# Editing a nanobody against a Popillia japonica Gag protein

The target is a Gag protein, or possibly one domain of it, from the Japanese beetle, Popillia japonica. The site is a largely helical surface with a hydrophobic patch and charged residues nearby.

Target sequence: MEFKPQIEQLQGLNNWSRWRRQVELLLQHQEVLDIVKGNKGPPEVPDVKEPDAVKSKYEHDYKIFNKGEALAQLILVSSMNDMNIDLTTATCKSASEIWNKLLSVYEQSSGQRVDLIG

Starting nanobody (VHH): EVQLVESGGGLVQAGGSLRLSCAASGSTLSTFLLRWYRQAPGKQRELVASITGSGSTAYVDSVKGRFTISRDNAENTLYLQMNSLKPEDTAVYYCWDLRRAAESGEYWGQGTQVTVSS

Backbone model:
């Protein structure tokens, strides 16, 4: 974290808005916010008939995407308490799925209480 | 350099069992998220199972009820117990650690071969 304020762990609705703002800035800084929001996905698998240069570019792009995807998941997971980690990672396989799960729980209920104590 | 080392694979008859192990050298396995993947010949690597630091687990439908992911923090080891094995489970199996994936980009060890004969 080179310029971001300290990020407290996501506990629940009571710190959702502050947590969201800070984690989005970190994701932007690390250039993975577009992955988290679902605007960037894995590169398309080339047809087996494509030239070796196209297949090599795919492998390069796939490695870059996978690192960004893992970094996005790490940022999200490392900034949540155990209850939120369990809630999201038991059902979600990607950073964007984790993000959408959190939005569905916390963003729609910003005027309502949602207990995630399991 | 941190390395993940998979073991426990082999040749087994359909209906049989195997237990795979994954050990880390140079540091501890992540306390956030660990997974097993597999790759059959000519196919892309696919997720099999996940476990969180609190012990919550998830499985793909094709292995649910037959496979069990677990971890032993004292031994710094991730396991996959595979029961009721089928020929379609034949693949190279790889462990995956969220922290390592985010730090190194795409990292895969040699994996461990599981071959299920009919």
């Amino acid at each position: 974290m080179e310029f971001k304020p300290q990020i407290e762990q996501l506990q629940g609705l009571n710190n959702w808005s502050r947590w969201r703002r800070q984690v989005e800035l970190l994701l932007q800084h690390q250039e993975v916010l577009d992955i988290v929001k679902g605007n960037k996905g894995p590169p398309e698998v080339p047809d087996v008939k494509e030239p070796d240069a196209v297949k090599s570019k795919y492998e390069h792009d796939y490695k870059i995407f996978n690192k960004g995807e893992a970094l996005a998941q790490l940022i999200l997971v490392s900034s949540m308490n155990d209850m939120n980690i369990d809630l999201t990672t038991a059902t979600c396989k990607s950073a964007s799925e984790i993000w959408n799960k959190l939005l569905s729980v916390y963003e729609q209920s910003s005027g309502q209480r949602v207990d995630l104590i399991g | 350099e941190v390395q993940l080392v998979e073991s426990g694979g082999g040749l087994v008859q359909a209906g049989g069992s195997l237990r795979l192990s994954c050990a880390a050298s140079g540091s501890t396995l992540s306390t956030f998220l660990l997974r097993w993947y597999r790759q059959a010949p000519g196919k892309q690597r696919e997720l099999v199972a996940s476990i969180t630091g609190s012990g919550s687990t998830a499985y793909v439908d094709s292995v649910k009820g037959r496979f069990t992911i677990s971890r032993d923090n004292a031994e710094n080891t991730l396991y996959l117990q595979m029961n009721s094995l089928k020929p379609e489970d034949t693949a190279v199996y790889y462990c995956w650690d969220l922290r390592r994936a985010a730090e190194s980009g795409e990292y895969w060890g040699q994996g461990t071969q599981v071959t299920v004969s009919s």

Numbering runs sequentially along each chain, without an antibody scheme. All structures and changes in binding here are computed, not measured.

Initially, binder F32, L98 and A102 cover the target's hydrophobic patch around A70, L71, L74 and V77, while binder T52 and S54 hydrogen-bond to target D86. Each variant is made from, and compared with, the best design so far, called the parent.

## G53D

Our model suggests that G53D greatly hinders recognition of the target. Binder G53, in CDR2, has no lasting target contact, yet the aspartate variant cannot be placed reliably. Extra negative charge near target D82 and D86 may be unwelcome without something to offset it.

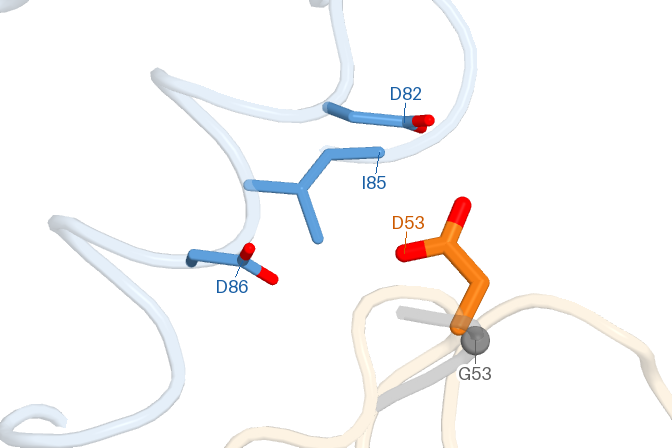
G53D overlaid on the parent's pose near target D82, I85 and D86, with the old side chain gray, the new one orange and target residues blue. Each close-up shows one of several predicted models, with close polar atoms joined by dashes; the discussion ignores those that don't recur across predictions.

## T52Y

Within the binder, the T52Y change sharply decreases predicted affinity. The CDR2 threonine rests against target I85 and hydrogen-bonds to D86, whereas tyrosine yields no dependable pose. A rigid ring may fit poorly here.

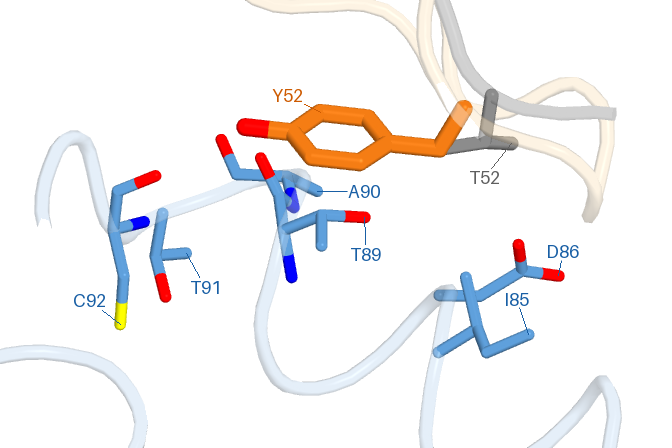
T52Y overlaid on the parent's pose near target I85, D86 and T89.

## F32T/R35T/R99S

The F32T/R35T/R99S variant should bind far less tightly than the parent, and its placement is uncertain. It removes a CDR1 ring that covers target L74, V77 and S78, plus two arginines that only graze the target. Lost hydrophobic contact is plausible, but no edit is isolated.

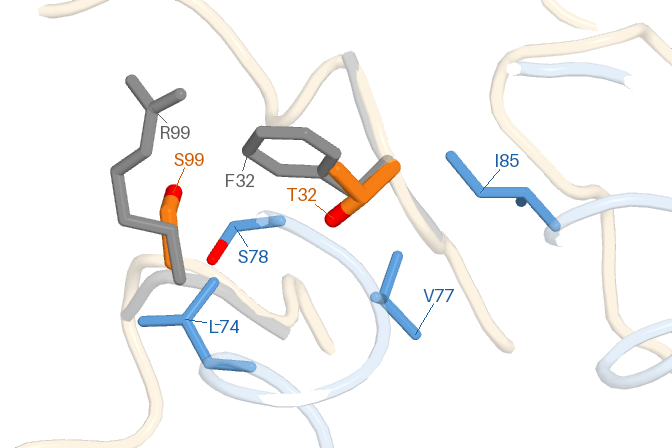
F32T and R99S overlaid on the parent's pose near target L74, V77 and S78.

## F32L/R35S/A102G

Binding after F32L/R35S/A102G: greatly reduced, as modelled. No convincing complex emerges. Binder F32 and A102 both shrink where they meet the patch around target L74, which could leave gaps, though losing binder R35 may also matter.

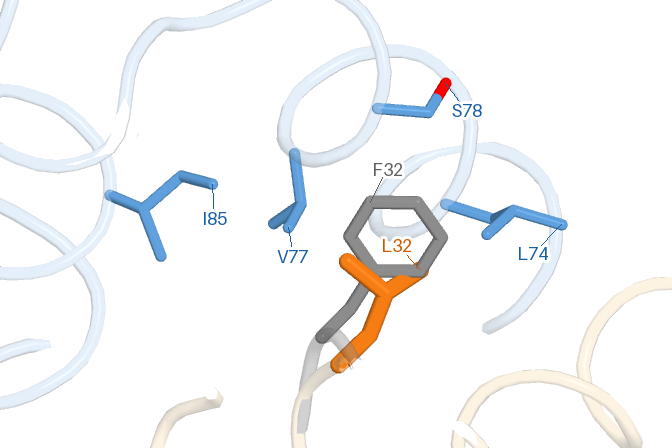
F32L overlaid on the parent's pose near target L74, V77 and S78.

## R35V/W96Q/A102Y

The thing to know about R35V/W96Q/A102Y is that it greatly weakens the predicted interaction, leaving the pose unresolved. Binder R35 and W96 only brush the target, both near Q73, but might support the loops. Tyrosine could also crowd the spot where binder A102 meets target A70, L71 and L74.

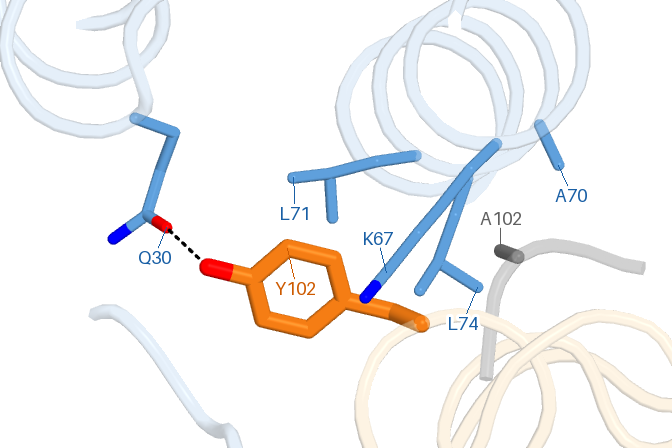
A102Y with target K67, A70, L71 and L74.

## A102V

Our model suggests that A102V hinders recognition. Valine at this CDR3 position touches the same target residues as alanine: A70, L71 and L74. The contacts alone don't explain the loss, though a branched side chain may be too bulky for a close fit.

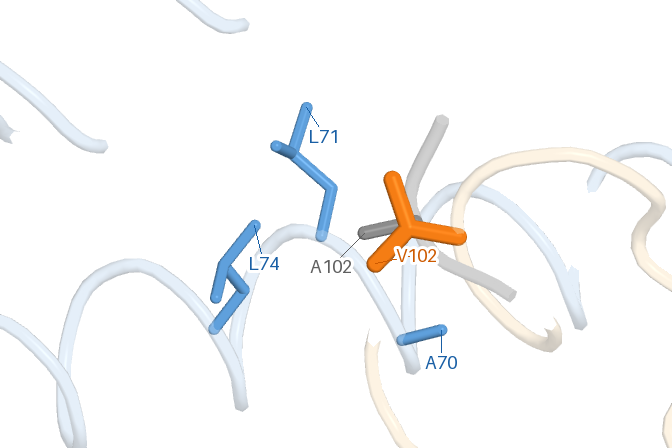
A102V with target A70, L71 and L74.

## R35P/R99Y/G105K

The R35P/R99Y/G105K change cuts predicted affinity steeply, and no trustworthy pose remains. All three original residues make only glancing contact. Proline could disturb the binder strand at position 35, and the new lysine replaces a glycine near target K67, risking repulsion. Neither explanation is tested alone.

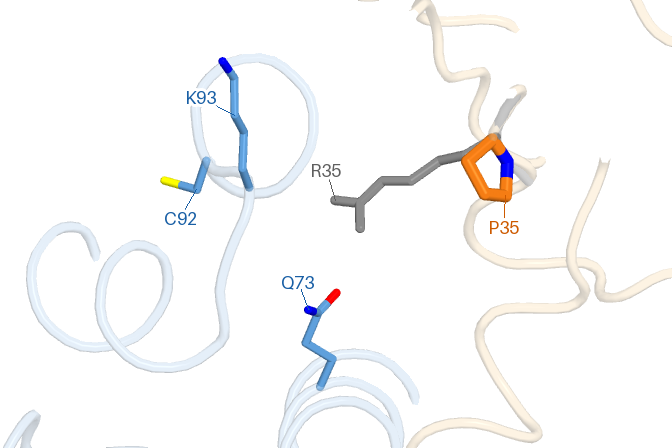
R35P overlaid on the parent's pose near target Q73, C92 and K93.

## T52K

The T52K variant should bind less tightly than the parent. Lysine keeps contact with target I85 and reaches T89, but loses threonine's hydrogen bond to D86 and forms no salt bridge in its place. Binder L33 also loses contact with target T89. Positive charge alone is apparently not enough here.

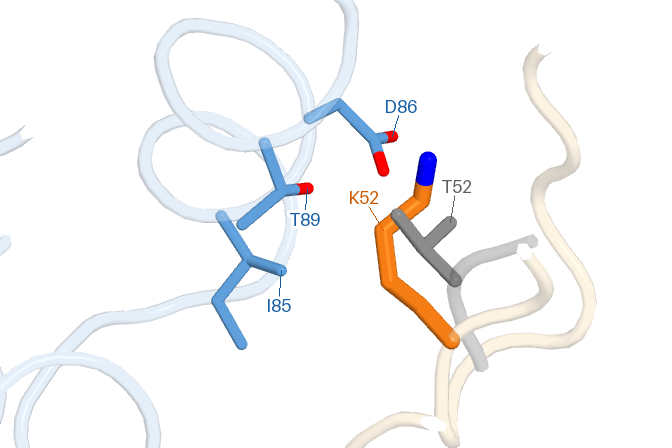
T52K with target I85, D86 and T89.

## L33F

Binding after L33F: reduced, according to the model. This CDR1 position lies against target T89 with either side chain, so the ring gains no new partner. Meanwhile binder E106 loses contact with target Y62, perhaps because the added bulk shifts the nanobody.

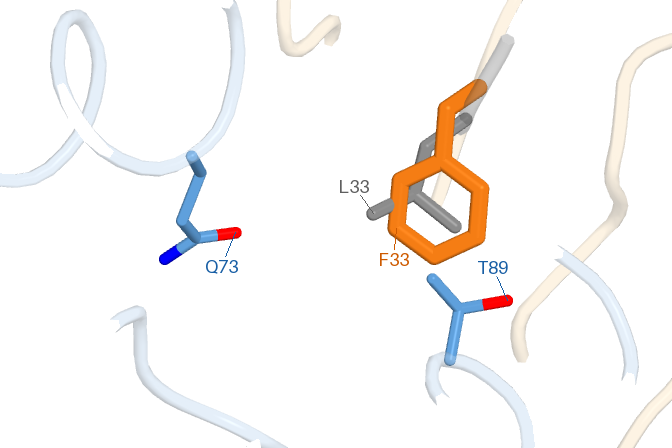
L33F with target Q73 and T89.

## F32Y/T52W/A102Y

With F32Y/T52W/A102Y, the predicted interaction becomes much weaker and the binder has no reliable placement. Three contacting side chains grow at once, and binder T52's hydrogen-bonding hydroxyl disappears. Crowding would fit the earlier single edits at 52 and 102.

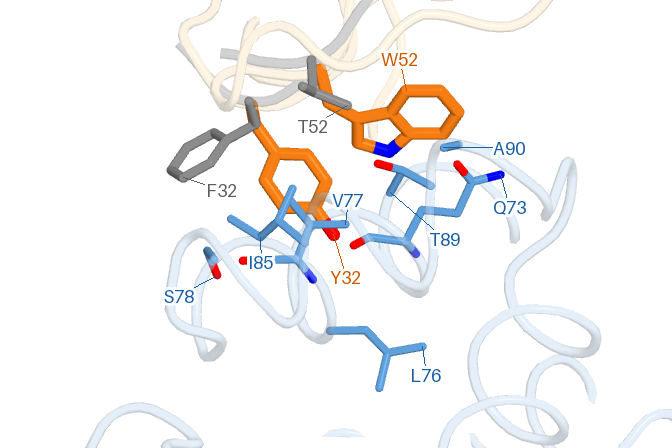
F32Y and T52W overlaid on the parent's pose near target V77, S78, I85 and T89.

## S50Y/T52R/G53D

Our model suggests that S50Y/T52R/G53D enhances recognition, and this variant becomes the parent. Binder S50 had no stable contact, but Y50 hydrogen-bonds to target D86 and T89 and lies against T89 and A90. Binder R52 keeps the contact with target I85 and replaces threonine's hydrogen bond with salt bridges to D82 and D86. Arginine's broad guanidinium group may span these acids in a way lysine did not.

Binder D53 makes no persistent contact. It was costly alone, so the neighboring arginine may offset its charge, though credit cannot be divided among the edits.

In CDR3, E106 trades target Y62 for a salt bridge with K63, and Y107 gains contact with target N66, including a hydrogen bond to its backbone. Binder L33 lets go of target T89.

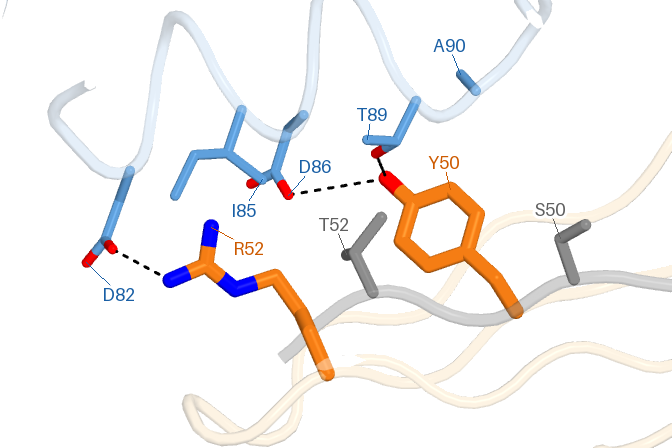
T52R and S50Y with target D82, I85, D86, T89 and A90.

## E103Y/S104W/Y107Q

The E103Y/S104W/Y107Q change markedly lowers predicted affinity. Binder Y103 reaches target L74, but W104 finds no lasting partner. Binder Y107 lay against target N66 and A70 and hydrogen-bonded to their backbone, and glutamine keeps none of this. The salt bridge from binder E106 to target K63 also goes, so the losses at this end of CDR3 probably outweigh the gain.

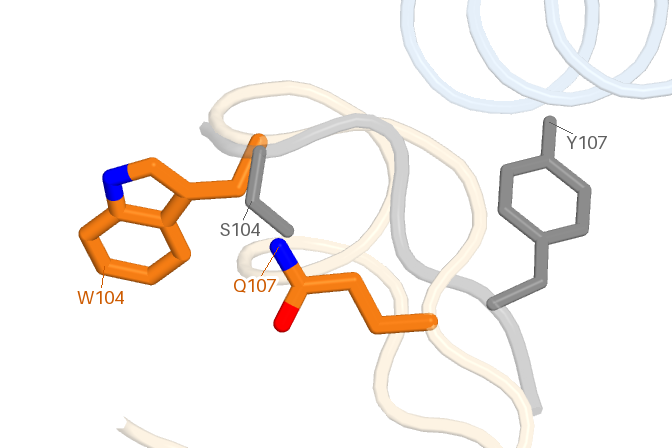
Y107Q and S104W, with the old binder overlaid on the new pose and no target residue close enough to draw.

## Y50S/A102L/E106F

The Y50S/A102L/E106F variant should bind far less tightly than the parent, and it lacks a credible pose. It removes the tyrosine bonded to target D86 and T89, enlarges the alanine facing target A70 and L71, and takes away the charge paired with target K63. Any of these could contribute.

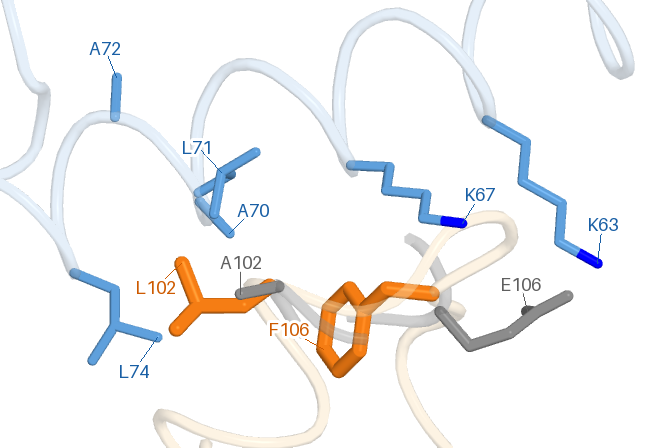
A102L and E106F overlaid on the parent's pose near target K63, A70, L71 and L74.

## Y50D/G105K/Y107N

Predicted binding after Y50D/G105K/Y107N: much reduced, with no settled placement. Both of these interface tyrosines are lost. Charge may add to the problem, since aspartate is introduced near target D86 and lysine near target K63 and K67.

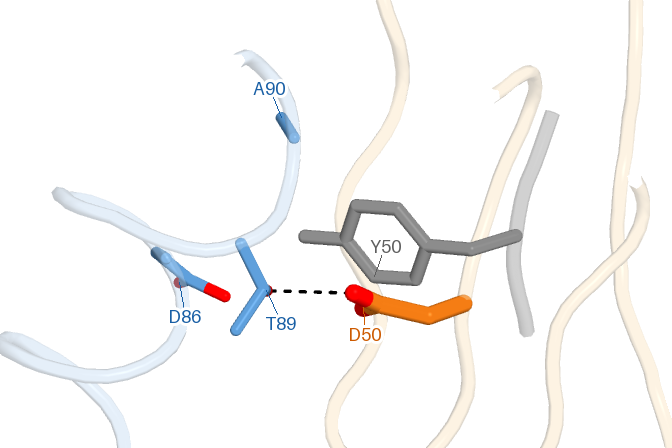
Y50D with target D86, T89 and A90.

## Y50S/R99E/E106F

What Y50S/R99E/E106F does is severely weaken the modelled interaction, again leaving the pose in doubt. Binder R99 only skims target F3, so the clearer losses are Y50's hydrogen bonds and E106's salt bridge. Keeping binder A102 this time does not rescue that pair of edits.

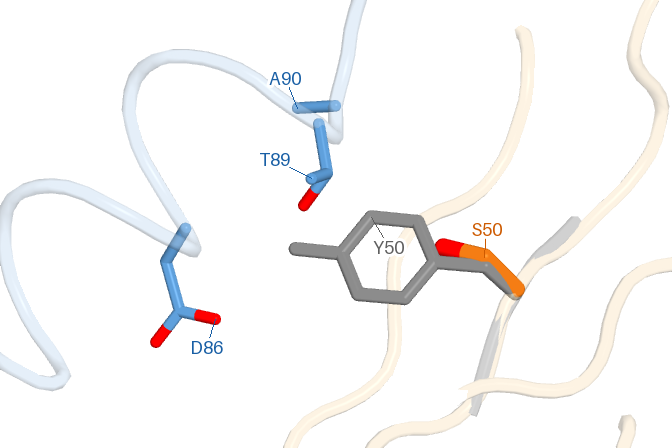
Y50S overlaid on the parent's pose near target D86, T89 and A90.

## T28E/A58K/A101S

Our model suggests that T28E/A58K/A101S strongly hinders recognition. Binder position 28 stays clear of the target, and 101 remains marginal. Binder K58 reaches target D86 without forming a salt bridge. Binder Y50 loses target A90, while Y107 loses its hydrogen bond to N66 and its packing against A70. The lysine may crowd CDR2 and shift the binder, but it isn't tested alone.

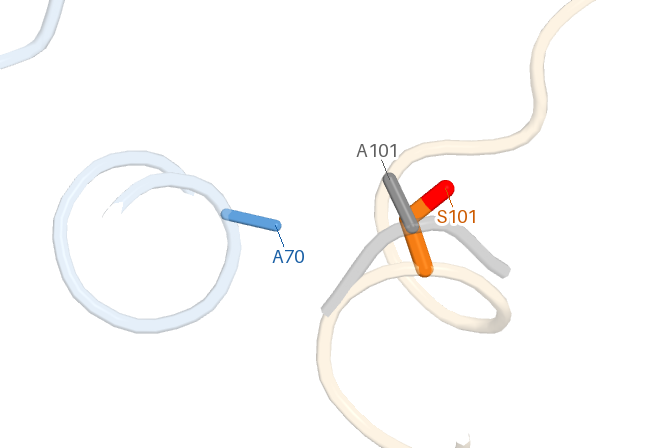
A101S with target A70.

## Y50S/A58K/R99F

Within the binder, Y50S/A58K/R99F causes a large drop in predicted affinity, and no pose can be trusted. Binder A58 and R99 touched the target only lightly, leaving Y50's contacts with target D86, T89 and A90 as the most visible loss. Every replacement of this tyrosine has fared badly, always alongside other edits.

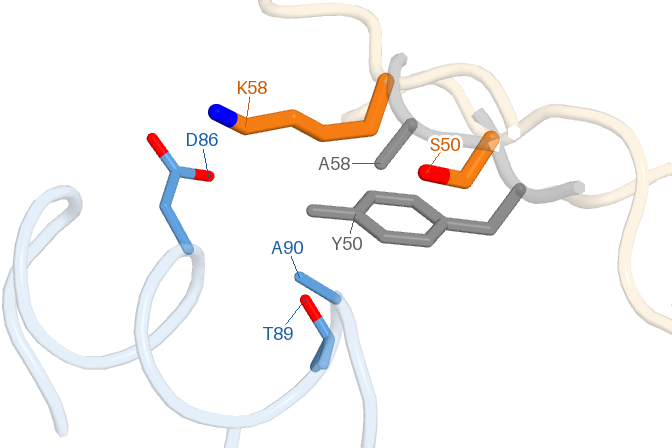
Y50S and A58K overlaid on the parent's pose near target D86, T89 and A90.

## F32T/W96F/R99P

The F32T/W96F/R99P variant should bind more tightly than the parent, and it is carried forward. Binder T32 only grazes target L74 and S78, giving up the ring's packing against L74 and V77, and F96 has no steady partner. However, binder P99 now sits against target L74, L33 picks up V77, and G105 makes a backbone hydrogen bond to N66.

Binder Y50 loses target A90 and its hydrogen bond to T89, and A102 loses L74. Proline may stiffen CDR3 while covering hydrophobic surface that F32 vacates. That could explain why F32T is tolerated here after faring badly with R35T/R99S, although the parent differs too.

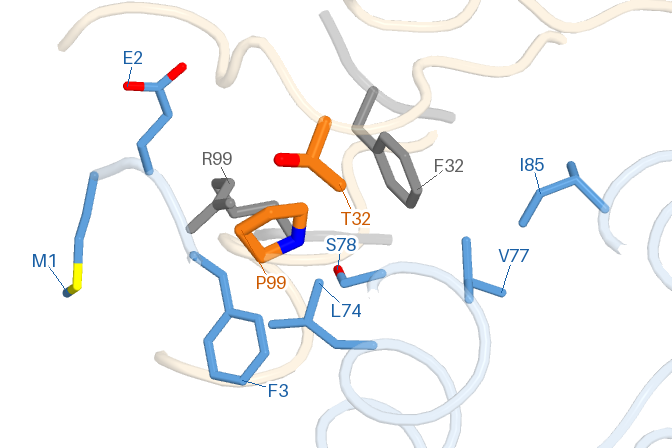
F32T and R99P with target M1, F3, L74, V77 and S78.

## S54Q

Binding after S54Q: improved, by prediction, so the edit is kept. In the parent, this CDR2 serine only brushes target D82, and the longer glutamine brushes Q9 instead. Binder L33 loses its contact with target V77. These contacts don't explain the gain.

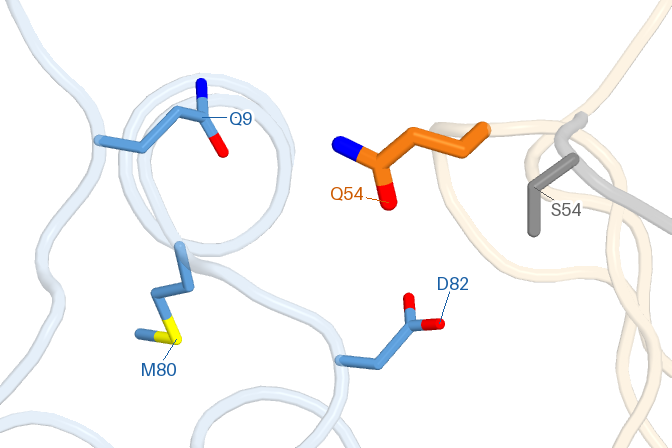
S54Q with target Q9, M80 and D82.

## The resulting design

The best design carries F32T/S50Y/T52R/G53D/S54Q/W96F/R99P. It is predicted to bind far better than the starting nanobody, with a confidently modelled interface.

Final sequence: EVQLVESGGGLVQAGGSLRLSCAASGSTLSTTLLRWYRQAPGKQRELVAYIRDQGSTAYVDSVKGRFTISRDNAENTLYLQMNSLKPEDTAVYYCFDLPRAAESGEYWGQGTQVTVSS

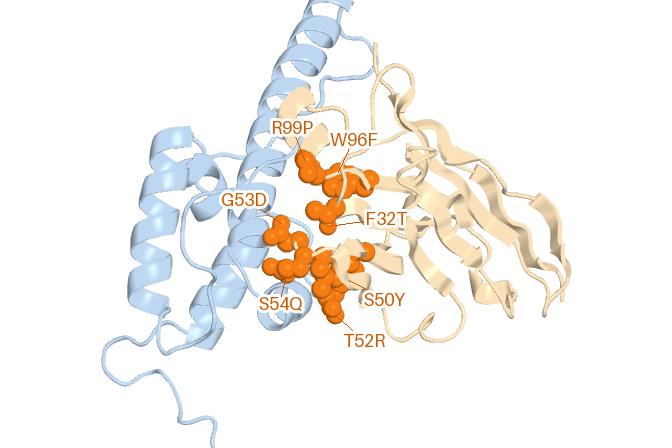
The whole final complex, with the target pale blue, the binder pale orange and side chains that differ from the start as orange spheres.

## What this target wants from a binder

At target D82 and D86, the predictions favor positive charge together with hydrogen-bond donors. Binder R52 bridges both acids and rests against I85, Y50 bonds to D86 and covers T89, and S56 bonds to D82.

At the hydrophobic patch, they favor closely fitting nonpolar side chains: binder L98 against target A70, Q73 and L74, P99 against M1 and L74, and a small A102 against A70 and L71. Beside it, they favor an acid at binder 106 for target K63, and tyrosine at 107 to lie along N66 and A70 and bond to their backbone. Binder S30, T31 and Q44 add peripheral hydrogen bonds to target M1, E2 and K93, respectively.

The single edits argue against tyrosine or lysine at binder 52, phenylalanine at 33, valine at 102, and aspartate at 53 without its accompanying CDR2 edits. Replacing binder R35, Y50, E106 or Y107, or putting lysine at 58 or 105, also looks risky, though that evidence comes only from combined edits.